# Minibinder mutations against a Rhizobium cupin protein

Target, Quercetin dioxygenase-like cupin family protein from Rhizobium: MSDTNAENNLGWIDVLGPQIKPVTASTGDQSDYAILLGILGPNVVVPLHSHPDRETFYVLEGAVEGYSAGKWHQLGAGDAFDVAPNKAHAWRNVSARQAKMLIVTTNKMSAFFQEIGKPAGPKEPPTPDEVALFLSTAEAYGYTIAQPSENEAIGIHLS

Starting design, a 65-residue minibinder: MSKKMKKKLLEMLEEQYRIMREEAKKLKKNGGDDDDADATIRRLYSQFFFYAIQVLQYIKKNENN

In silico complex, binder last:
């Protein structure tokens, strides 16, 4: 029997901390919806950012905190977190277990993740060039990455 | 910002990457799969990620002045 089950890690990509896996195929229409799975491991932080693409997160497993509208929201399995266009948000997993989410967004956002990401594998830090690509690609997509002082202000500490 | 200053800032960023990588290697070697070592390594990676964002955003902001 050939190993047709080797695909268990296929499609998962690391996007500078979190991992995502597209569930829907790209249609070429940037505004069409995309559905992804997302994993936020223990102690992983997604810094404060905003973008025109709407994102709705539904927590499948574990616990995670999402920042929006001036406060951190604690979320567990069955909770939803809806980010309207251009609303600043951030994520953190302060627990000892991974959190898994279903994400509904746009094909543009999915393409962004695929452009900056790399195949999931052994954890390695992003290189300076990978961070530079992330920032330049975010700018090209019209996405705003908050400055470190803005992250400090909401309790995301750099040191 | 001059080309010389930009080059210096990028060199500082590369040096911090090297230092972070060396410290992470020491923690892996000494701690193995210890949960405390894993947590410290993840904090090192996160600290570098935000430092890199800070340096690169600073360069970009000052190239447009």
């Amino acid at each position: 029997m050939s190993d047709t089950n080797a695909e268990n890690n296929l499609g998962w990509i690391d996007v500078l901390g979190p991992q995502i896996k597209p569930v829907t195929a790209s249609t070429g229409d940037q505004s069409d919806y995309a559905i992804l799975l997302g994993i936020l491991g223990p102690n992983v932080v997604v810094p404060l950012h905003s973008h025109p693409d709407r994102e709705t997160f539904y927590v499948l497993e574990g616990a995670v905190e999402g920042y929006s509208a001036g406060k951190w929201h604690q979320l567990g399995a069955g909770d939803a977190f809806d980010v309207a266009p251009n609303k600043a948000h951030a994520w953190r997993n302060v627990s000892a277990r991974q959190a898994k989410m279903l994400i509904v967004t746009t094909n543009k956002m999915s393409a962004f993740f695929q452009e900056i990401g790399k195949p999931a594998g052994p954890k390695e830090p992003p290189t300076p060039d990978e961070v530079a690509l992330f920032l330049s690609t975010a700018e090209a997509y019209g996405y705003t990455i908050a400055q470190p002082s803005e992250n400090e202000a909401i309790g995301i500490h750099l040191s | 910002m001059s080309k010389k200053m930009k080059k210096k800032l990028l060199e500082m960023l590369e040096e911090q990457y090297r230092i972070m990588r060396e410290e992470a290697k020491k923690l892996k070697k000494n701690g193995g799969d210890d949960d405390d070592a894993d947590a410290t390594i993840r904090r090192l990676y996160s600290q570098f990620f935000f430092y890199a964002i800070q340096v690169l955003q600073y360069i970009k902001k000052n190239e447009n002045n």

Every structure here is a model, and every verdict on binding is a computed judgement of the modelled interface; nothing has been measured.

## R42Q, F49Y and K60L

This mutant changes three residues on the binder's second helix: R42Q, F49Y and K60L. Together they are predicted to be strongly harmful, so the starting design remains the best design so far. F49 sits among the target's L16, P47, P126, V131 and F134, while Y49 keeps only P47 and F134. K60 forms a salt bridge with the target's E139, which L60 can only pack against. R42 has little contact to lose. A likely factor is tyrosine's polar hydroxyl, which suits such nonpolar surroundings poorly, but the three mutations are not separated.

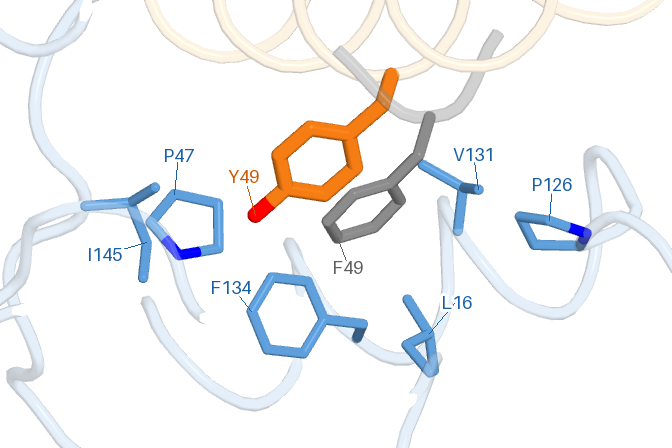
Close-up of F49Y, with the old side chain gray, the new one orange and the target's L16, P47, P126, V131, F134 and I145 blue. Here and below, any dashes link polar atoms that lie close in one sampled model; some don't hold up in repeat predictions, and the text doesn't count them.

## R21W and F48V

R21W on helix 1 is paired with F48V on helix 2. The mutant is predicted to be strongly harmful relative to the best design so far. R21 forms a salt bridge with the target's E124 and rests on P125; F48 lies against P128. The model cannot place the mutant reliably, so its new contacts are unknown. Tryptophan has no positive charge to offer E124, which may contribute, though the loss could equally come from position 48.

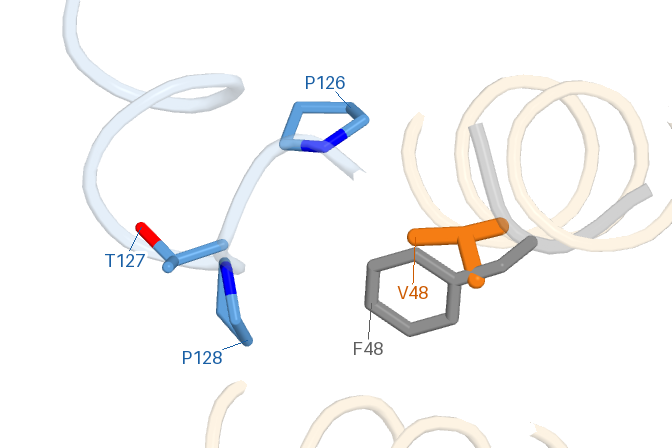
Close-up of F48V, laid onto the earlier design's pose, with the target's P126, T127 and P128.

## F48I

Here F48I is made alone, and it too is predicted to be strongly harmful. F48, on helix 2, packs against P128 at the start of a target helix, next to the proline-rich loop. No dependable pose emerges for I48. Because this is a single mutation, the loss belongs to position 48: isoleucine is nonpolar but has no aromatic ring, and the ring is probably what suits this proline surface.

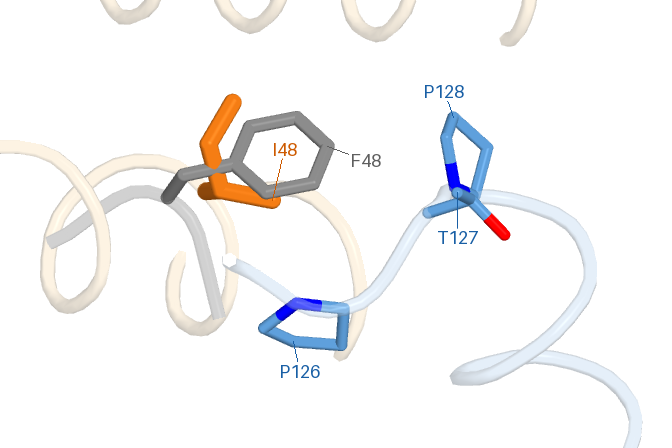
Close-up of F48I, laid onto the earlier design's pose, with the target's P126, T127 and P128.

## L13F, M20L and Q57H

L13F and M20L alter helix 1, and Q57H alters helix 2. The combination is predicted to be strongly harmful. In the best design so far, L13 touches the target's P128, M20 touches P125, and Q57 packs on L135 while hydrogen-bonding to the backbone of I145. The mutant has no trustworthy pose. L13F and M20L both stay nonpolar, and histidine can also hydrogen-bond, so the contacts do not explain the size of the drop.

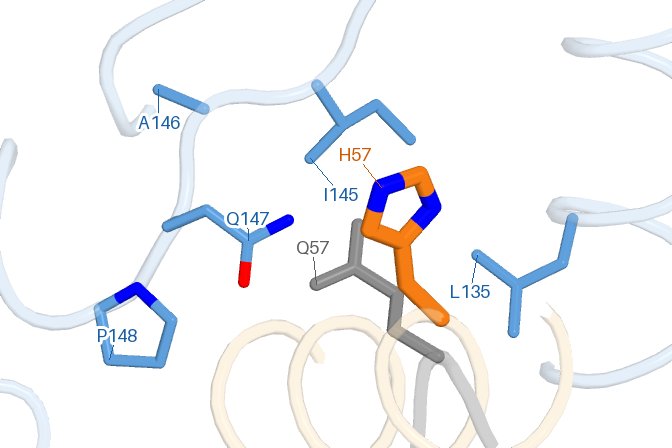
Close-up of Q57H, with the target's L135, I145, A146, Q147 and P148.

## E14L, F48L and I53Y

This mutant joins E14L on helix 1 to F48L and I53Y on helix 2. It is predicted to be strongly harmful. E14 packs on P128 but sits near the target's D129, a like charge; F48 packs on P128; I53 has only slight contact with V131, F134 and L135. None of the new side chains is placed with confidence. Leucine at 48 again lacks an aromatic ring, a plausible part of the loss, although the other two mutations may share it.

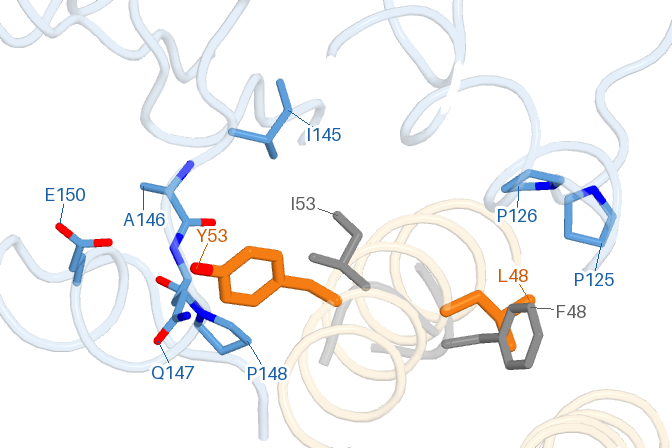
Close-up of I53Y and F48L, laid onto the earlier design's pose, with the target's P125, P126, I145, A146, Q147, P148 and E150.

## Q47K and F50I

Q47K and F50I are close neighbors on helix 2. As a pair they are predicted to be helpful, and both are carried forward in the new best design so far. K47 still packs on the target's S159, and I50 still packs on P47, I156 and L158, as F50 did. Elsewhere, the backbone of A39 gains a hydrogen bond to N43, and R42 now packs on G41 and P42. Isoleucine is smaller yet still nonpolar, which may let it suit this patch well; which mutation matters more is unresolved.

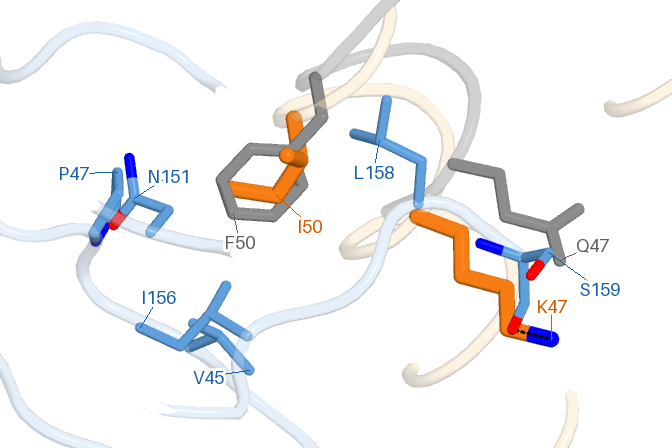
Close-up of F50I and Q47K, with the target's V45, P47, N151, I156, L158 and S159.

## R21L, D38K and I50Y

R21L on helix 1 is combined with D38K and I50Y on helix 2. The result is predicted to be strongly harmful. L21 keeps R21's contact with P125. D38 loses its salt bridge with the target's K123, and K38 finds no steady partner. Y50 gains V45 but gives up I156. The charge reversal is a reasonable suspect, since it sets lysine near lysine, but the larger, more polar side chain at 50 is not ruled out.

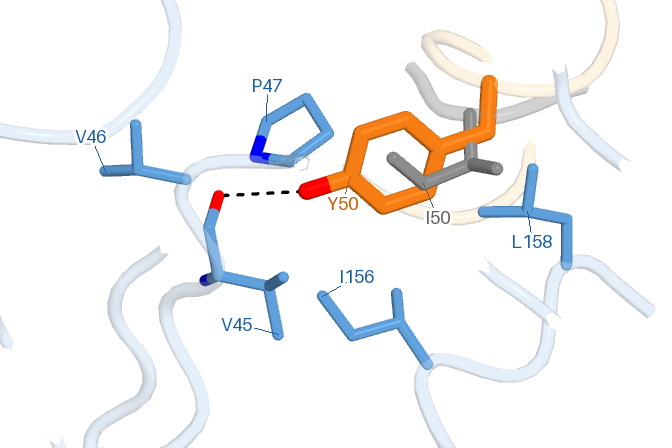
Close-up of I50Y, with the target's V45, V46, P47, I156 and L158.

## L13M and I53N

L13M on helix 1 comes with I53N on helix 2, and the pair is predicted to be strongly harmful. L13 packs on the target's P128 and I53 on L135; neither replacement has a dependable position. Methionine remains nonpolar, whereas asparagine brings a polar group toward a leucine. That mismatch may explain part of the loss, but the mutations are not tested apart.

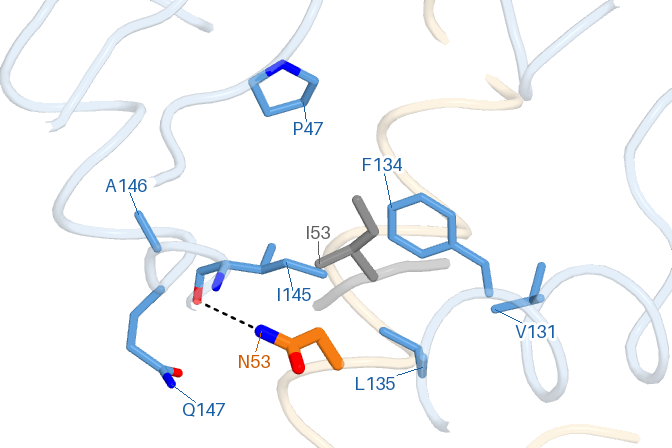
Close-up of I53N, with the target's P47, V131, F134, L135, I145, A146 and Q147.

## E14I, R21M and D38N

E14I and R21M lie on helix 1, D38N on helix 2. Together they are predicted to be harmful, plainly though not severely. I14 loses E14's contact with P128, along with the like charge near D129. M21 still packs on P125. N38 has no steady contact where D38 paired with K123. Removing that negative charge is a likely cost, but it cannot be isolated from the other changes.

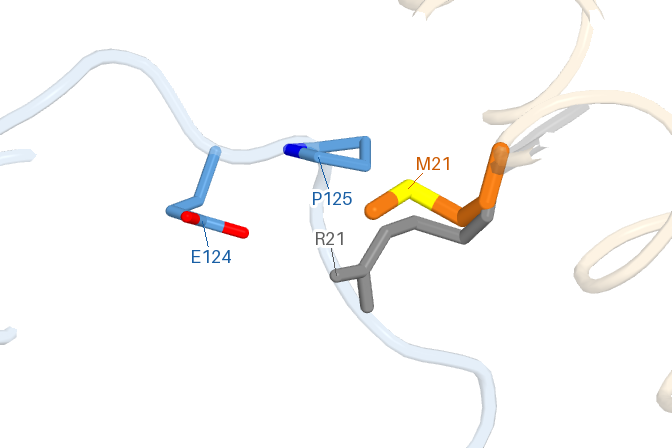
Close-up of R21M, with the target's E124 and P125.

## R42Q

R42Q returns, this time alone, near the start of helix 2. It is predicted to be helpful and becomes part of the best design so far. R42 packs on the target's G41, P42 and K123, placing two positive charges close together. Q42 instead packs on N43 and V44. Relief of that repulsion probably helps, and it appears to outweigh the loss, in this model, of the D38 salt bridge with K123 and of a hydrogen bond from S46.

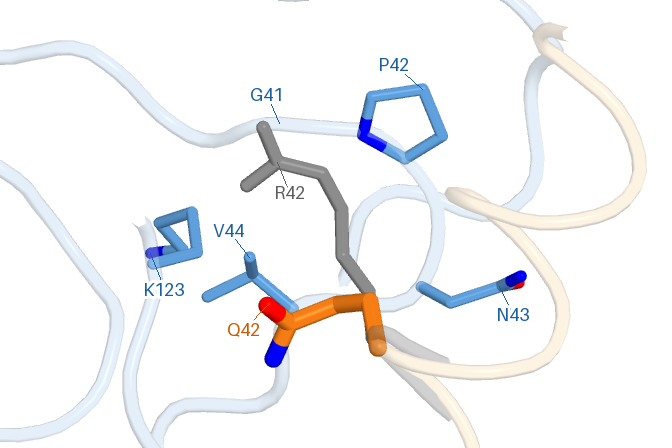
Close-up of R42Q, with the target's G41, P42, N43, V44 and K123.

## Y17F, Y45E and F49L

Y17F on helix 1 joins Y45E and F49L on helix 2. The mutant is predicted to be strongly harmful. Y17 packs on the target's P125, T127 and P128; Y45 on K123, E124 and P125; F49 on L16, P47, P126, V131 and F134. The replacements have no reliable pose. E45 would bring a negative charge near E124, which may hurt, although K123 is also nearby.

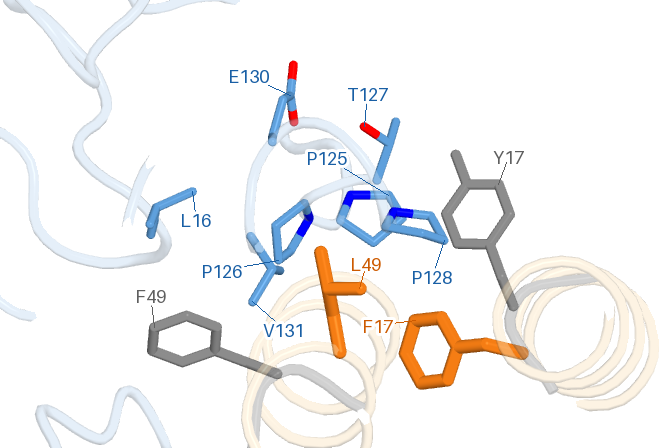
Close-up of F49L and Y17F, laid onto the earlier design's pose, with the target's L16, P125, P126, T127, P128, E130 and V131.

## Y17F and Y45E

The same Y17F and Y45E are now made with F49 left intact. The pair is still predicted to be strongly harmful, so F49L is not needed for a large loss. Again the model settles on no clear arrangement, and the contacts of both tyrosines with the proline-rich loop can no longer be relied on. Y17F removes only a hydroxyl, while Y45E replaces an aromatic ring with a charge; the latter looks like the more disruptive change, but neither is tested alone.

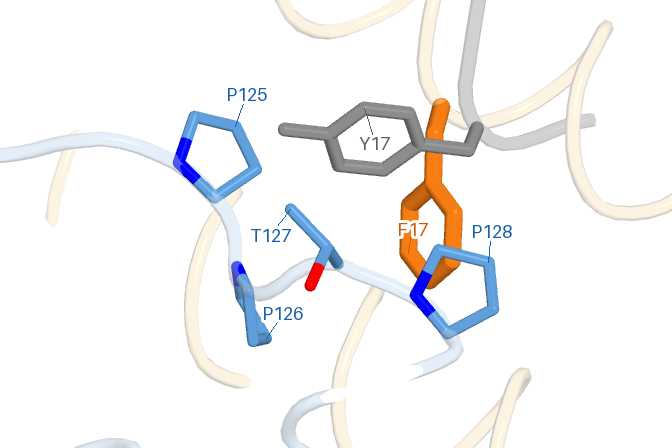
Close-up of Y17F, with the target's P125, P126, T127 and P128.

## R21K, Q54S and L56I

R21K on helix 1 is made with Q54S and L56I on helix 2. This mutant is predicted to be harmless, about level with the best design so far, which is kept. K21 retains both the salt bridge with E124 and the packing on P125. S54 keeps P148 but loses L158. I56 holds the same three target residues as L56: V131, A132 and L135. Conserved charge and nonpolar character probably account for the small effect.

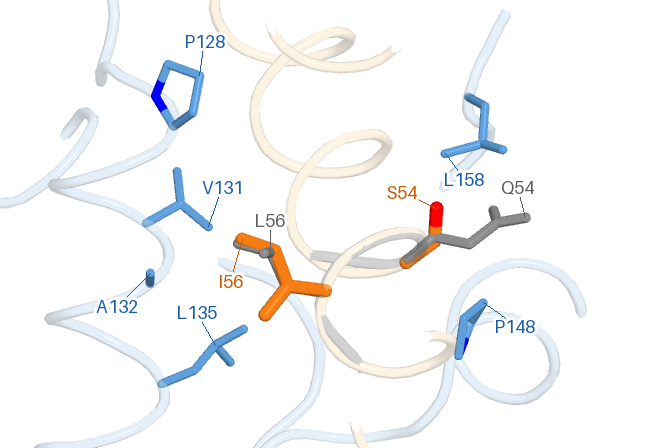
Close-up of L56I and Q54S, with the target's P128, V131, A132, L135, P148 and L158.

## L13E and K47R

L13E on helix 1 accompanies K47R on helix 2. They are predicted to be strongly harmful together. L13 packs on P128 and K47 on S159, but the mutant's own contacts are uncertain. K47R preserves the positive charge, whereas L13E puts a negative charge against a nonpolar proline, a likely but unisolated source of trouble.

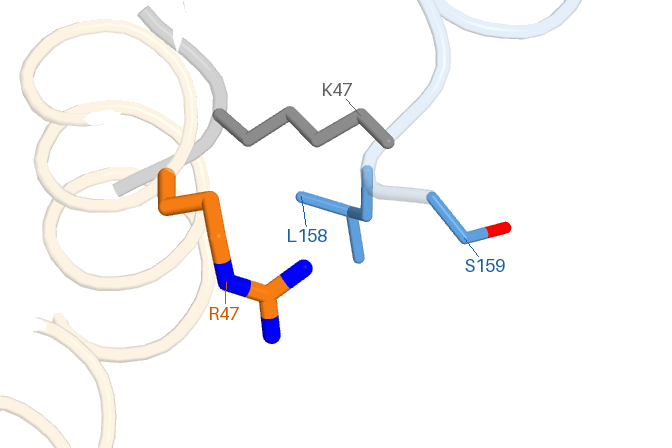
Close-up of K47R, laid onto the earlier design's pose, with the target's L158 and S159.

## A39H, K47R and L56F

Three helix 2 mutations come together here: A39H, K47R and L56F. The mutant is predicted to be strongly harmful, despite some added contacts. H39 packs on N43 and A96, but the backbone hydrogen bond from A39 to N43 is gone. R47 hydrogen-bonds to the backbone of L158. F56 keeps L135 but trades V131 and A132 for S136 and E139. Phenylalanine may simply be too large here, though the blame remains shared.

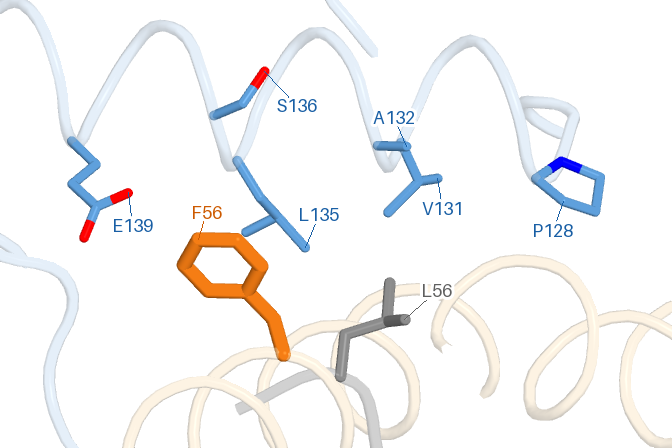
Close-up of L56F, with the target's P128, V131, A132, L135, S136 and E139.

## L27V, F48W and Q54G

L27V on helix 1 is combined with F48W and Q54G on helix 2. The set is predicted to be helpful, and all three mutations enter the best design so far. W48 packs on P126 as well as P128 and hydrogen-bonds to the backbone of P126. Position 27 has no steady target contact before or after, and G54 retains only a trace of Q54's contact with P148. A larger aromatic side chain plausibly suits the prolines, but the gain belongs to the set.

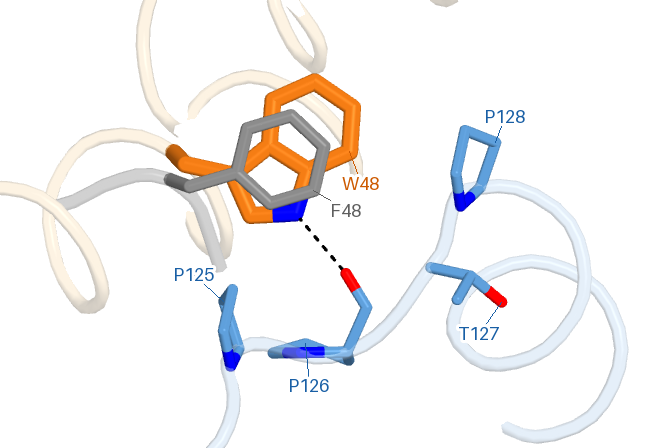
Close-up of F48W, with the target's P125, P126, T127 and P128.

## Y17R and F49I

Y17R on helix 1 is paired with F49I on helix 2. The pair is predicted to be harmful, by a plain rather than a large margin. R17 gains hydrogen bonds to the backbone of P125 and P126 but loses P128. I49 keeps L16 and P126 while losing P47, V131 and F134. The smaller, nonaromatic side chain at 49 probably covers less of the target, and the new hydrogen bonds do not make up the deficit.

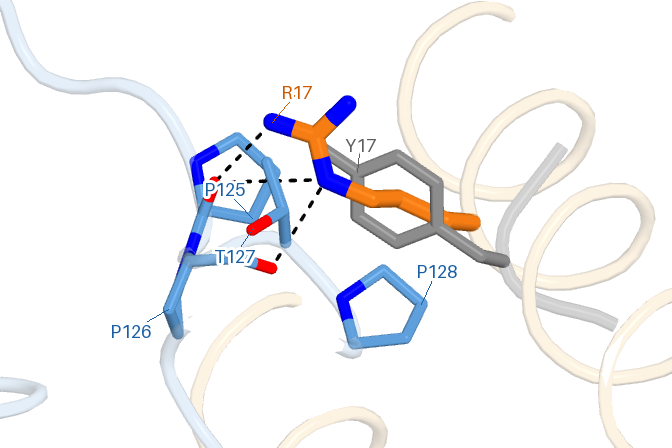
Close-up of Y17R, with the target's P125, P126, T127 and P128.

## The best design overall

The best design overall carries L27V, R42Q, Q47K, F48W, F50I and Q54G, and is predicted to be far better than the starting design.

Final design: MSKKMKKKLLEMLEEQYRIMREEAKKVKKNGGDDDDADATIQRLYSKWFIYAIGVLQYIKKNENN

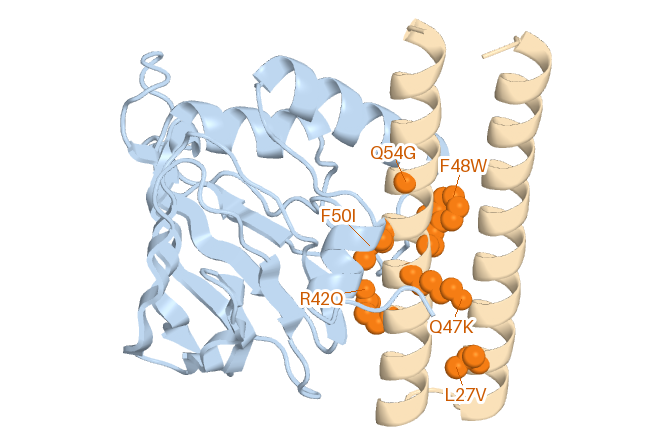
The whole final complex, with the target pale blue, the binder pale orange and the side chains that differ from the start as orange spheres.

## What this target wants from a binder

The predictions favor two binder helices that cover the target's proline-rich loop, P125 to T127, and the helix that follows it. Position 48 carries the clearest lesson: it wants an aromatic side chain. Isoleucine fails there alone, valine and leucine fail in combinations, and tryptophan appears in a helpful set. Position 49 seems to want phenylalanine, since tyrosine, leucine and isoleucine all occur in harmful mutants, though never alone. Y17 and Y45 are best kept as a pair, and an acid at 45 is a risk.

Charge matters at the edges. Position 42 favors neutral glutamine over arginine beside K123, the other result shown by a single mutation. An acid at 38 looks suitable for K123, and a positive charge at 21 for E124; lysine serves there as well as arginine in a harmless set.

Nonpolar side chains of moderate size appear to suit positions 50, 53 and 56: isoleucine at 50 and 53, and leucine or isoleucine at 56. Tyrosine at 50 or 53, asparagine at 53 and phenylalanine at 56 are best avoided, with the caution that each was tried only alongside other mutations. L13 is also safest left alone, as all three of its replacements fall in strongly harmful mutants. Added contacts are not enough by themselves: two mutants gain hydrogen bonds and are still predicted to bind less well.